The target was a GCN5-related N-acetyltransferase from Dethiosulfovibrio, or possibly one domain of it.

Target sequence: MFKNLKDVSEETRLKLLRWRNSPSVASKMLNSKEITLEEHLFWVRRVVQDVTKNILVAFYDDIPVGIISFRGIDIENQHAEWGFYIGEDKYRGRGLGSFMLREIIRIGFCEFKLRRLYTSVLSTNEKAIAMYVRYGFRIEGCWREHLFRDGKPVDIYWMGMLNTEKRADLS

Starting nanobody, numbered sequentially like the target: EVQLQASGGGLVQAGGSLRLSCAASRSISKLFSLGWYRQAPGKQRELVASIVLKDYPDYPDSVKGRFAISRDNAENTVYLQMNSLKPEDTAVYYCNTLTPRLEEFWGQGTQVTVSS

The predicted pose of the binder on its target:
Amino acid sequence: MFKNLKDVSEETRLKLLRWRNSPSVASKMLNSKEITLEEHLFWVRRVVQDVTKNILVAFYDDIPVGIISFRGIDIENQHAEWGFYIGEDKYRGRGLGSFMLREIIRIGFCEFKLRRLYTSVLSTNEKAIAMYVRYGFRIEGCWREHLFRDGKPVDIYWMGMLNTEKRADLS
Amino acid sequence: EVQLQASGGGLVQAGGSLRLSCAASRSISKLFSLGWYRQAPGKQRELVASIVLKDYPDYPDSVKGRFAISRDNAENTVYLQMNSLKPEDTAVYYCNTLTPRLEEFWGQGTQVTVSS
């Protein structure tokens, strides 16, 4: 159901760019600027060679539906940052987000053998924050007014979870 | 095109059970998602159960442990088993499918009324 970014088709790689630039995805990212094709292709080449990153594309059969990212994978200290987004607007509101977060937790704790997973989220993304709390993530810090968007400051929350805090139904 | 026919609603006392059925006009084995939604008077439609990516069921906290979604691919039918029903479960229940190609289909609603 998941394929590494290095193993997906060029068509799929271009679709990731379209998703990343869509209003529903871009507005929730720390960097909301439109990504050019050249920037995206350069990022793909670098990330597939970077051992501290792992980008997985979720598929239903042959159709890509979303993306999971791990960054700052640190085997010595056993932690990583994660993120995900759902590709098309119509895929949202159907349980795919819950599935992807459960897979992030399983991959991070069971496959990568990490002790800690963490993520950042815009303070304005209340749905994501609520979801992360339900799955066992706790707010660990706040970068106050770290971003400025639409004439308003926006805080960034940092949320984390230890493997020992994992809900029993997630393993 | 997929036609969906929901049935099994009715009046039930609190604590009771109902089983909803949703018959599809064609195969449901390749659908991206199968879902049950409900809409109470004056409220927005909300998801109450789904199966996504063939085999991943999901439920909101309000019904988790009480409702169970299942499917029978041979009969092209999706089920919602509703146990320990409460008056706040009173709503019109709709089944929904989405294909991997973003084709969305809704059934007609079936009324569930839970008396106290």
């Amino acid at each position: 159901m998941f394929k590494n970014l290095k193993d997906v088709s060029e068509e799929t790689r271009l679709k990731l760019l379209r998703w990343r630039n869509s209003p529903s995805v871009a507005s929730k990212m720390l960097n909301s600027k439109e990504i050019t094709l050249e920037e995206h292709l350069f990022w793909v080449r670098r990330v597939v060679q970077d051992v501290t990153k792992n980008i997985l594309v979720a598929f239903y059969d042959d159709i890509p539906v979303g993306i999971i990212s791990f960054r700052g994978i640190d085997i010595e200290n056993q932690h990583a940052e994660w993120g995900f987004y759902i590709g098309e607007d119509k895929y949202r509101g159907r349980g795919l987000g819950s599935f992807m977060l459960r897979e992030i937790i399983r991959i991070g704790f069971c496959e990568f053998k990490l002790r800690r997973l963490y993520t950042s989220v815009l303070s304005t993304n209340e749905k994501a924050i609520a979801m992360y709390v339900r799955y066992g993530f706790r707010i660990e810090g706040c970068w106050r007014e770290h971003l400025f968007r639409d004439g308003k400051p926006v805080d960034i929350y940092w949320m984390g979870m230890l493997n020992t805090e994992k809900r029993a139904d997630l393993s | 095109e997929v036609q969906l026919q929901a049935s099994g609603g009715g009046l039930v006392q609190a604590g009771g059970s109902l089983r909803l059925s949703c018959a599809a006009s064609r195969s449901i084995s390749k659908l991206f998602s199968l879902g049950w939604y409900r809409q109470a008077p004056g409220k927005q439609r909300e998801l109450v159960a789904s199966i996504v990516l063939k085999d991943y069921p999901d439920y909101p906290d309000s019904v988790k442990g009480r409702f169970a979604i299942s499917r029978d691919n041979a009969e092209n039918t999706v089920y919602l088993q509703m146990n320990s029903l409460k008056p706040e479960d009173t709503a019109v229940y709709y089944c929904n499918t989405l294909t991997p190609r973003l084709e969305e289909f809704w059934g007609q609603g079936t009324q569930v009324t839970v008396s106290s």

All structures and effects were computed, not measured, with each effect drawn from a comparison of predicted interfaces.

The first candidate changed Leu98 to Pro in CDR3 and was predicted to bind much worse than the starting design, which remained the reference. Leucine had rested against the target's Lys90, Tyr91 and Arg94, and with proline no reliable complex emerged. Proline's shorter reach and constrained backbone could each have been responsible.

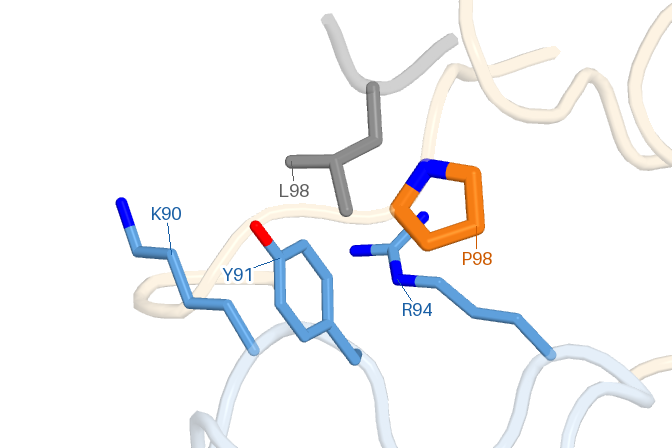
Leu98 to Pro, overlaid on the reference pose near target Lys90, Tyr91 and Arg94, with the old side chain gray, the new one orange and target residues blue. Throughout, dashed lines are the polar contacts of just the one model drawn; some don't hold up in repeat predictions, and the text doesn't count them.

Changing Phe32 to Trp in CDR1 together with Leu102 to Val in CDR3 was computed to be strongly unfavorable. Phe32 had sat among the target's Tyr60, Val65, Tyr91 and Leu96. Leu102 had lain against target Glu88, Lys90 and Tyr91, with a backbone hydrogen bond to Lys90. The placement became uncertain, perhaps through crowding by tryptophan or lost coverage with valine.

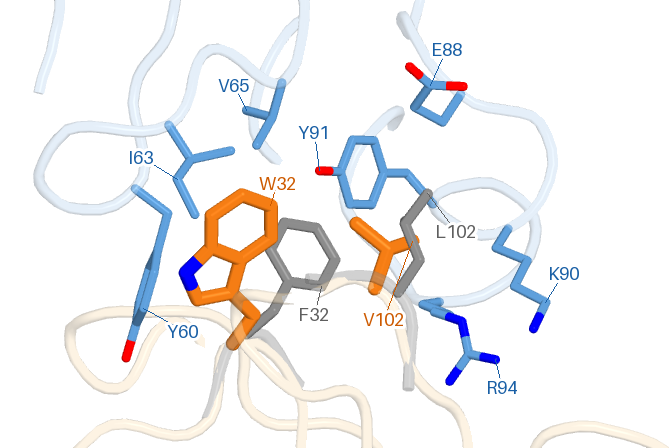
Phe32 to Trp and Leu102 to Val, overlaid on the reference pose near target Tyr60, Val65, Glu88, Lys90 and Tyr91.

With Arg101 changed to Gln in CDR3, the nanobody was predicted to bind better, and this candidate became the reference. Arginine had made no consistent contact, and glutamine only grazed the target's Ile63. So little contact hardly explained the gain, though shedding a positive charge near the target's Lys90 and Arg94 may have helped.

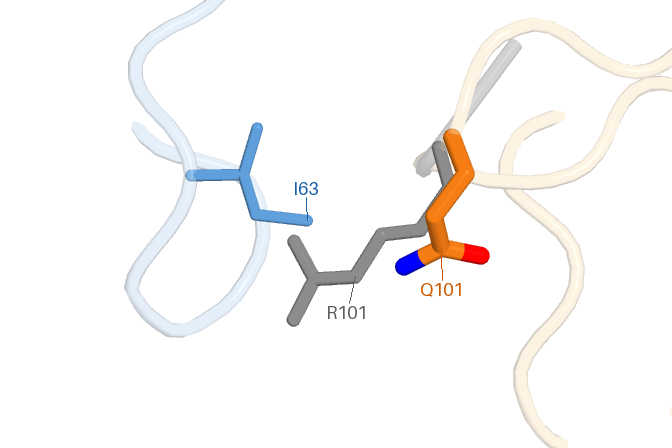
Arg101 to Gln beside target Ile63.

Tyr56 to Phe, in CDR2, was computed to be favorable and was carried forward. Both rings lay against the target's Ser98, Phe99 and Arg102, while the binder's framework Asp61 gained a salt bridge to target Arg134. The hydroxyl appeared dispensable, and removing it may have let the nanobody settle more closely against the helices.

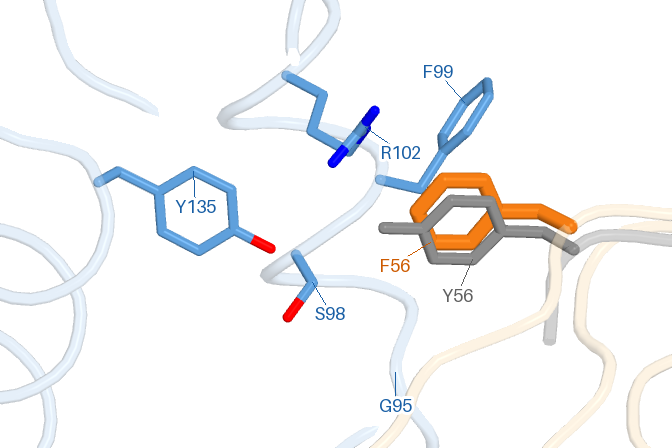
Tyr56 to Phe with target Ser98, Phe99 and Arg102.

A candidate combining Leu31 to Met and Phe32 to Ile in CDR1 was predicted to bind far worse. Leu31 had hydrogen-bonded to target Tyr60 through its backbone, which methionine could in principle also do, but no dependable pose was found. Losing the ring of Phe32 from its hydrophobic pocket seemed the likelier cause, although the changes were not separated.

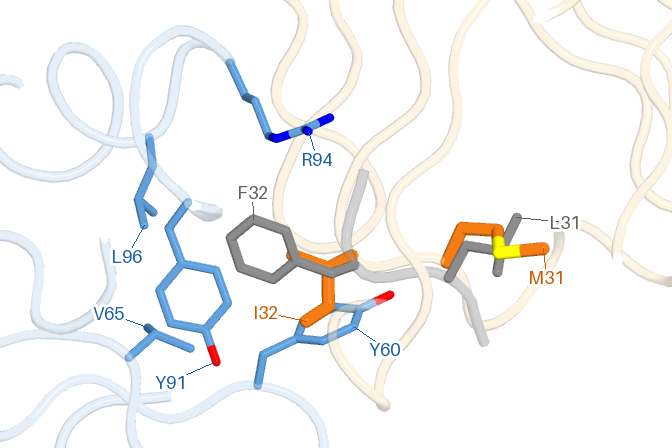
Leu31 to Met and Phe32 to Ile with target Tyr60, Val65, Tyr91 and Leu96.

Returning Phe56 to Tyr while changing Leu102 to Gly gave a strongly unfavorable computed effect. Tyrosine kept target Phe99 but lost Ser98 and Arg102, and glycine only brushed target Lys90. The binder's Gln101 picked up a backbone hydrogen bond to Lys90, but its Leu98 lost that residue and its Lys54 lost a salt bridge to target Asp61. Packing had thinned in both loops, and either could have contributed.

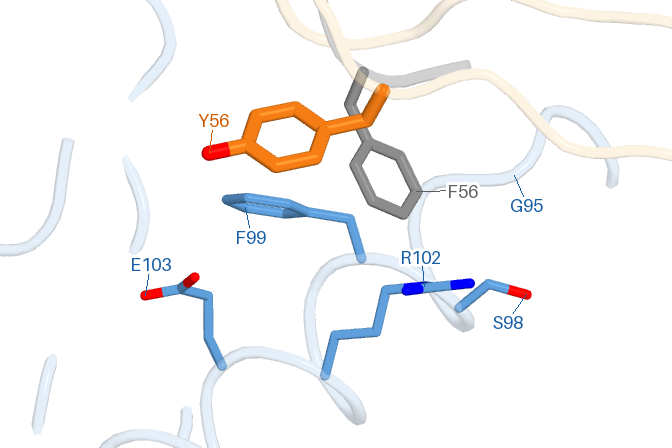
Phe56 to Tyr with target Ser98, Phe99 and Arg102.

Glu104 to Tyr in CDR3 was predicted to make binding much worse. Glutamate had formed a salt bridge with the target's Arg94, and the candidate could not be placed with confidence. A neutral ring apparently could not stand in for the negative charge.

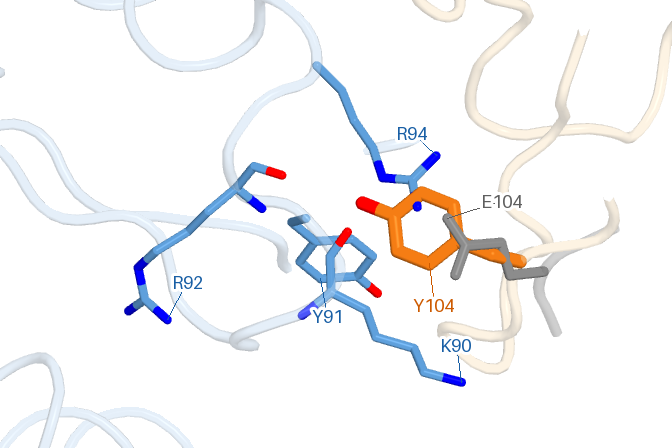
Glu104 to Tyr, overlaid on the reference pose near target Lys90 and Arg94.

Ser29 to Gln in CDR1, paired with Ser50 to Asn in CDR2, was computed to be highly unfavorable. Ser29 had only skimmed target Tyr60, whereas Ser50 had hydrogen-bonded to the backbone of target Arg94. The binding mode was left unresolved. Asparagine may have been too large for that close approach, but the pairing left this unproven.

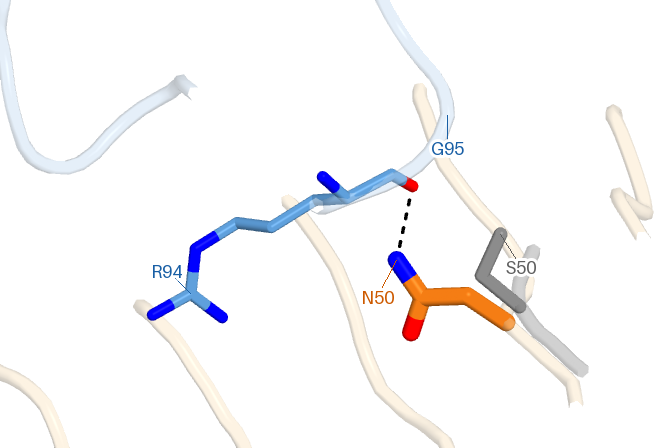
Ser50 to Asn beside target Arg94 and Gly95.

When Asn96 was changed to Tyr in CDR3, the nanobody was predicted to bind far worse. Asparagine had hydrogen-bonded to target Arg94, and tyrosine yielded no convincing complex. The bulky ring probably took up space that the arginine needed.

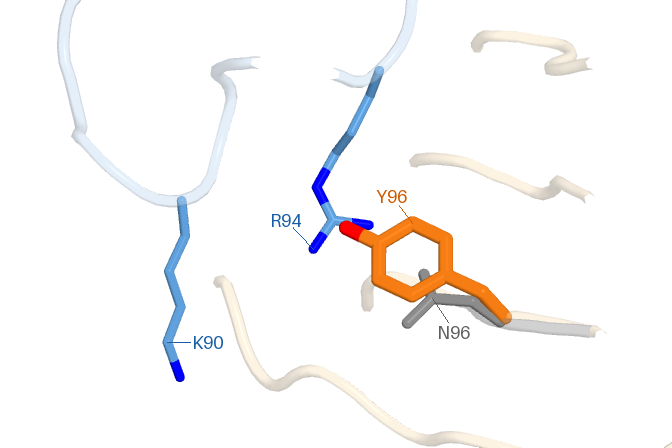
Asn96 to Tyr, overlaid on the reference pose near target Lys90 and Arg94.

Phe32 to Val, on its own, was computed to be very unfavorable. No well-defined pose survived, which suggested that a short, branched side chain could not span the pocket formed by target Tyr60, Val65, Tyr91 and Leu96.

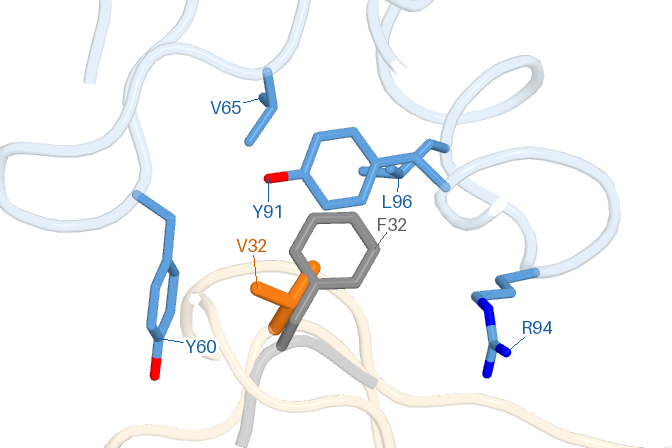
Phe32 to Val with target Tyr60, Val65, Tyr91 and Leu96.

The candidate with Phe32 changed to Tyr was predicted to bind worse. The ring kept target Val65, Tyr91 and Leu96, reached Arg94 and hydrogen-bonded to the backbone of Tyr91, but it left Tyr60. The binder's Lys54 also lost its salt bridge, and its Asp61 lost packing against target Arg134. Accommodating the hydroxyl seemed to shift the interface at a cost the new bond did not repay.

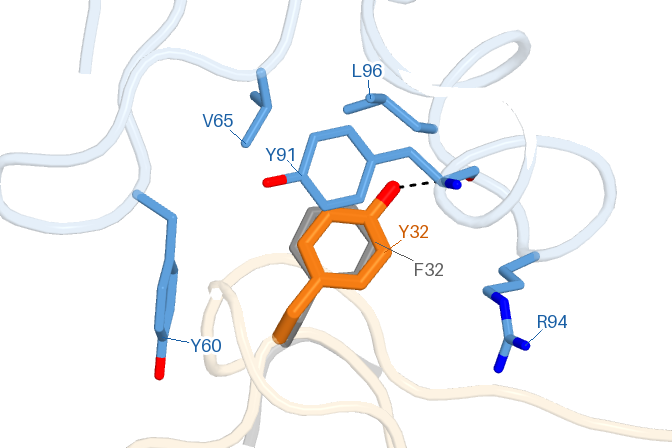
Phe32 to Tyr with target Tyr60, Val65, Tyr91, Arg94 and Leu96.

For Phe32 to Leu, the computed effect was strongly unfavorable. Leucine met the target's Tyr60 and Tyr91 but not Val65 or Leu96, and the salt bridge from binder Lys54 disappeared. Hydrophobicity alone appeared insufficient, as the pocket seemed to need a ring of phenylalanine's size and shape.

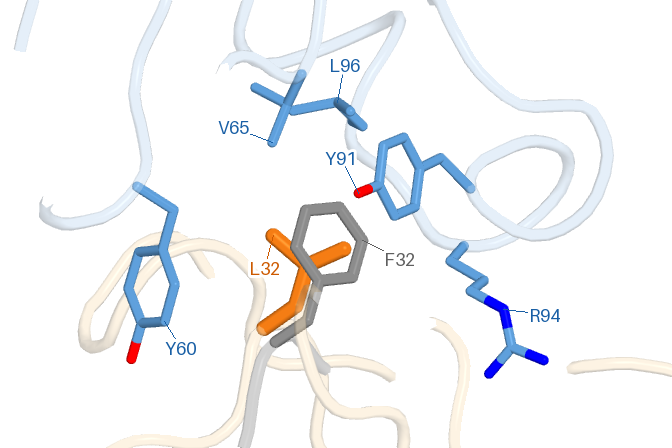
Phe32 to Leu with target Tyr60, Val65, Tyr91 and Leu96.

Ser33 to Asp in CDR1 with Lys54 to Phe in CDR2 was predicted to bind much worse. Ser33 had touched and hydrogen-bonded to target Arg94, while Lys54 had lain against target Tyr60 and paired with target Asp61. The new pose was unreliable. Aspartate might have been expected to suit an arginine, but its own effect could not be separated from the loss of the lysine.

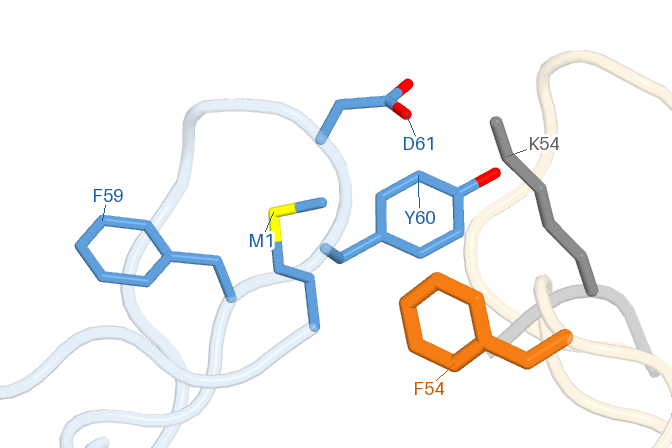
Lys54 to Phe, overlaid on the reference pose near target Phe59, Tyr60 and Asp61.

Asp58 to Tyr in CDR2 and Pro100 to Gly in CDR3 were together computed to be favorable, and the candidate became the reference. Tyrosine kept contact with target Gly95 and replaced a hydrogen bond to Ser98 with packing. Glycine gave up proline's contacts with target Tyr60 and Ile63 but retained the backbone hydrogen bond to Tyr91. Elsewhere in the binder, Val52 moved from target Leu96 to Arg94, while Ser33 stopped packing against Arg94 and Asp61 against Arg134. Broader coverage by the ring or a more flexible loop could have accounted for the gain.

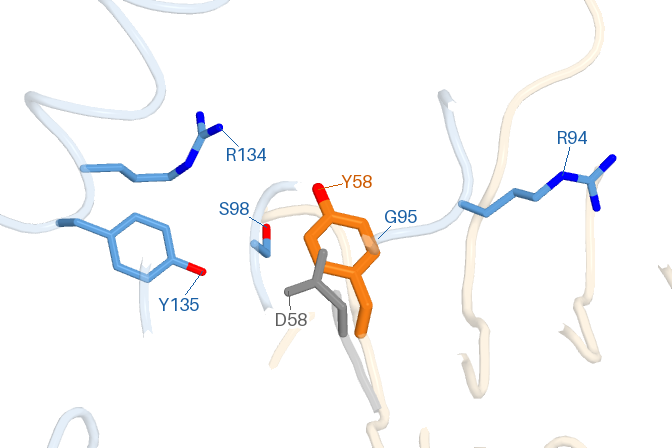
Asp58 to Tyr with target Arg94, Gly95 and Ser98.

Leu102 to Tyr produced a candidate predicted to bind far worse. Tyrosine preserved the packing against target Glu88, Lys90 and Tyr91 and the backbone bond to Lys90, and it added a hydrogen bond to Glu88. The binder's Asp61 also regained packing against target Arg134. These contacts did not explain the decline.

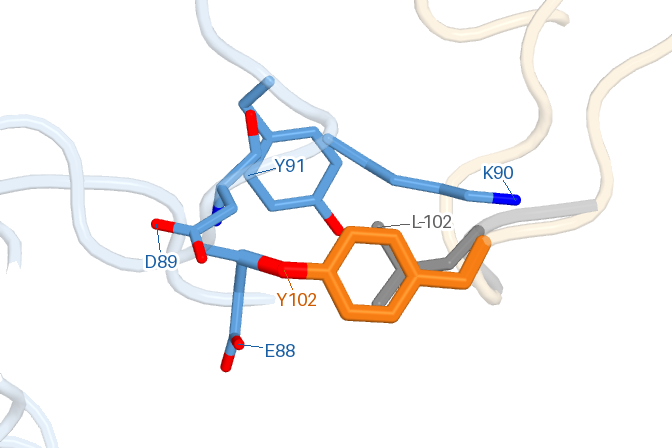
Leu102 to Tyr with target Glu88, Lys90 and Tyr91.

Changing Leu31 to Phe and restoring Gln101 to Arg was computed to be highly unfavorable. Position 31 kept its backbone bond to target Tyr60, while arginine again found no lasting partner. The binder's Phe32 shifted from target Leu96 toward Arg94, Leu98 lost target Lys90, and Gly100 lost its bond to target Tyr91. Binder Asp61 packed against target Arg134, but binder Lys64 also came near that like charge. The result fit the earlier preference for glutamine, although the new ring may have shared the blame.

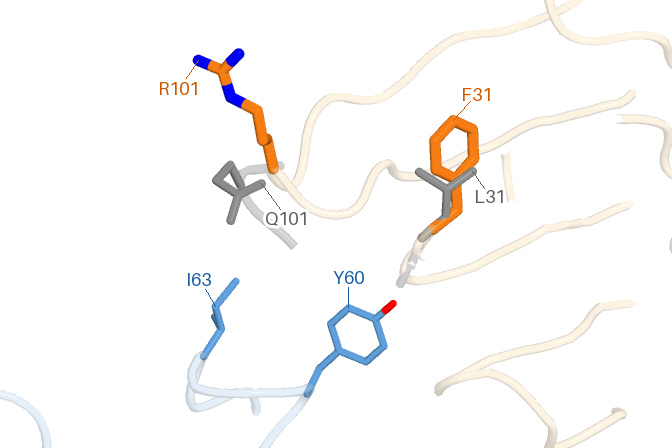
Leu31 to Phe and Gln101 to Arg with target Tyr60 and Ile63.

With Leu98 changed to Gly, the nanobody was predicted to bind much worse. Leucine had rested against target Lys90 and Arg94, and without it no trustworthy pose remained. Since flexible glycine fared as poorly as rigid proline, the leucine side chain itself was probably needed.

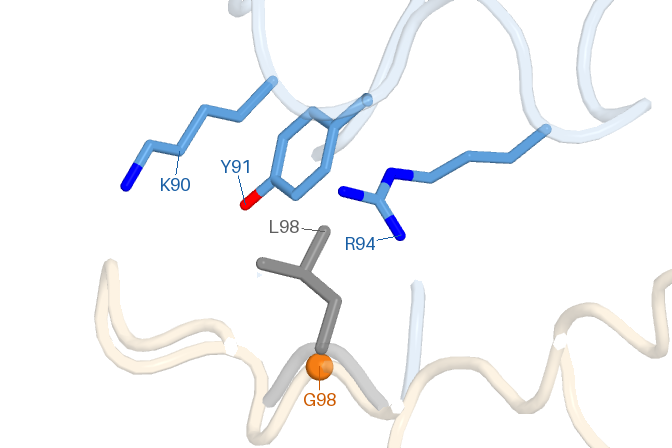
Leu98 to Gly, overlaid on the reference pose near target Lys90, Tyr91 and Arg94.

Leu53 to Phe with Phe56 to Tyr, both in CDR2, was computed to be unfavorable. The larger residue at 53 kept target Tyr60, Leu96 and Phe99 and added Phe59 and Val65. Tyrosine at 56 again lost target Ser98 and Arg102, and binder Lys64 approached the like-charged target Arg167. The pattern was consistent with a preference for phenylalanine at 56, but left the effect at 53 unsettled.

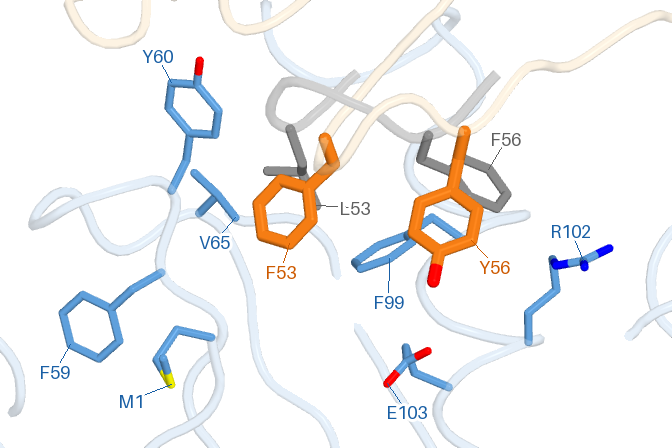
Leu53 to Phe and Phe56 to Tyr with target Phe59, Tyr60, Val65, Phe99 and Arg102.

The best design carried Tyr56 to Phe, Asp58 to Tyr, Pro100 to Gly and Arg101 to Gln. It had a confidently modelled interface and was predicted to bind far better than the starting nanobody.

Final sequence: EVQLQASGGGLVQAGGSLRLSCAASRSISKLFSLGWYRQAPGKQRELVASIVLKDFPYYPDSVKGRFAISRDNAENTVYLQMNSLKPEDTAVYYCNTLTGQLEEFWGQGTQVTVSS

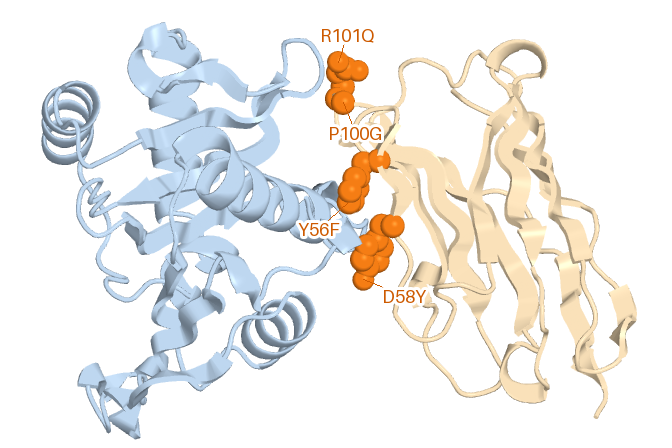
The final complex, with the target pale blue, the binder pale orange and side chains that differ from the start as orange spheres.

The predictions favored a binder that filled the pocket of target Tyr60, Val65, Tyr91 and Leu96 with phenylalanine at 32, with Leu53 alongside. They favored surrounding target Arg94 with the small polar Ser33, Ser50 and Asn96, the negative Glu104 and the hydrophobic Leu98. The target helix bearing Ser98, Phe99 and Arg102 suited aromatic rings, namely phenylalanine at 56 and, tested only together with Gly100, tyrosine at 58. Leucine at 102 and neutral glutamine at 101 were preferred, while backbone hydrogen bonds held target Tyr60, Lys90 and Tyr91. The predictions argued against resizing Phe32, shortening Leu98, placing arginine at 101, or putting tyrosine at 32, 56, 96, 102 or 104, even where it added a hydrogen bond.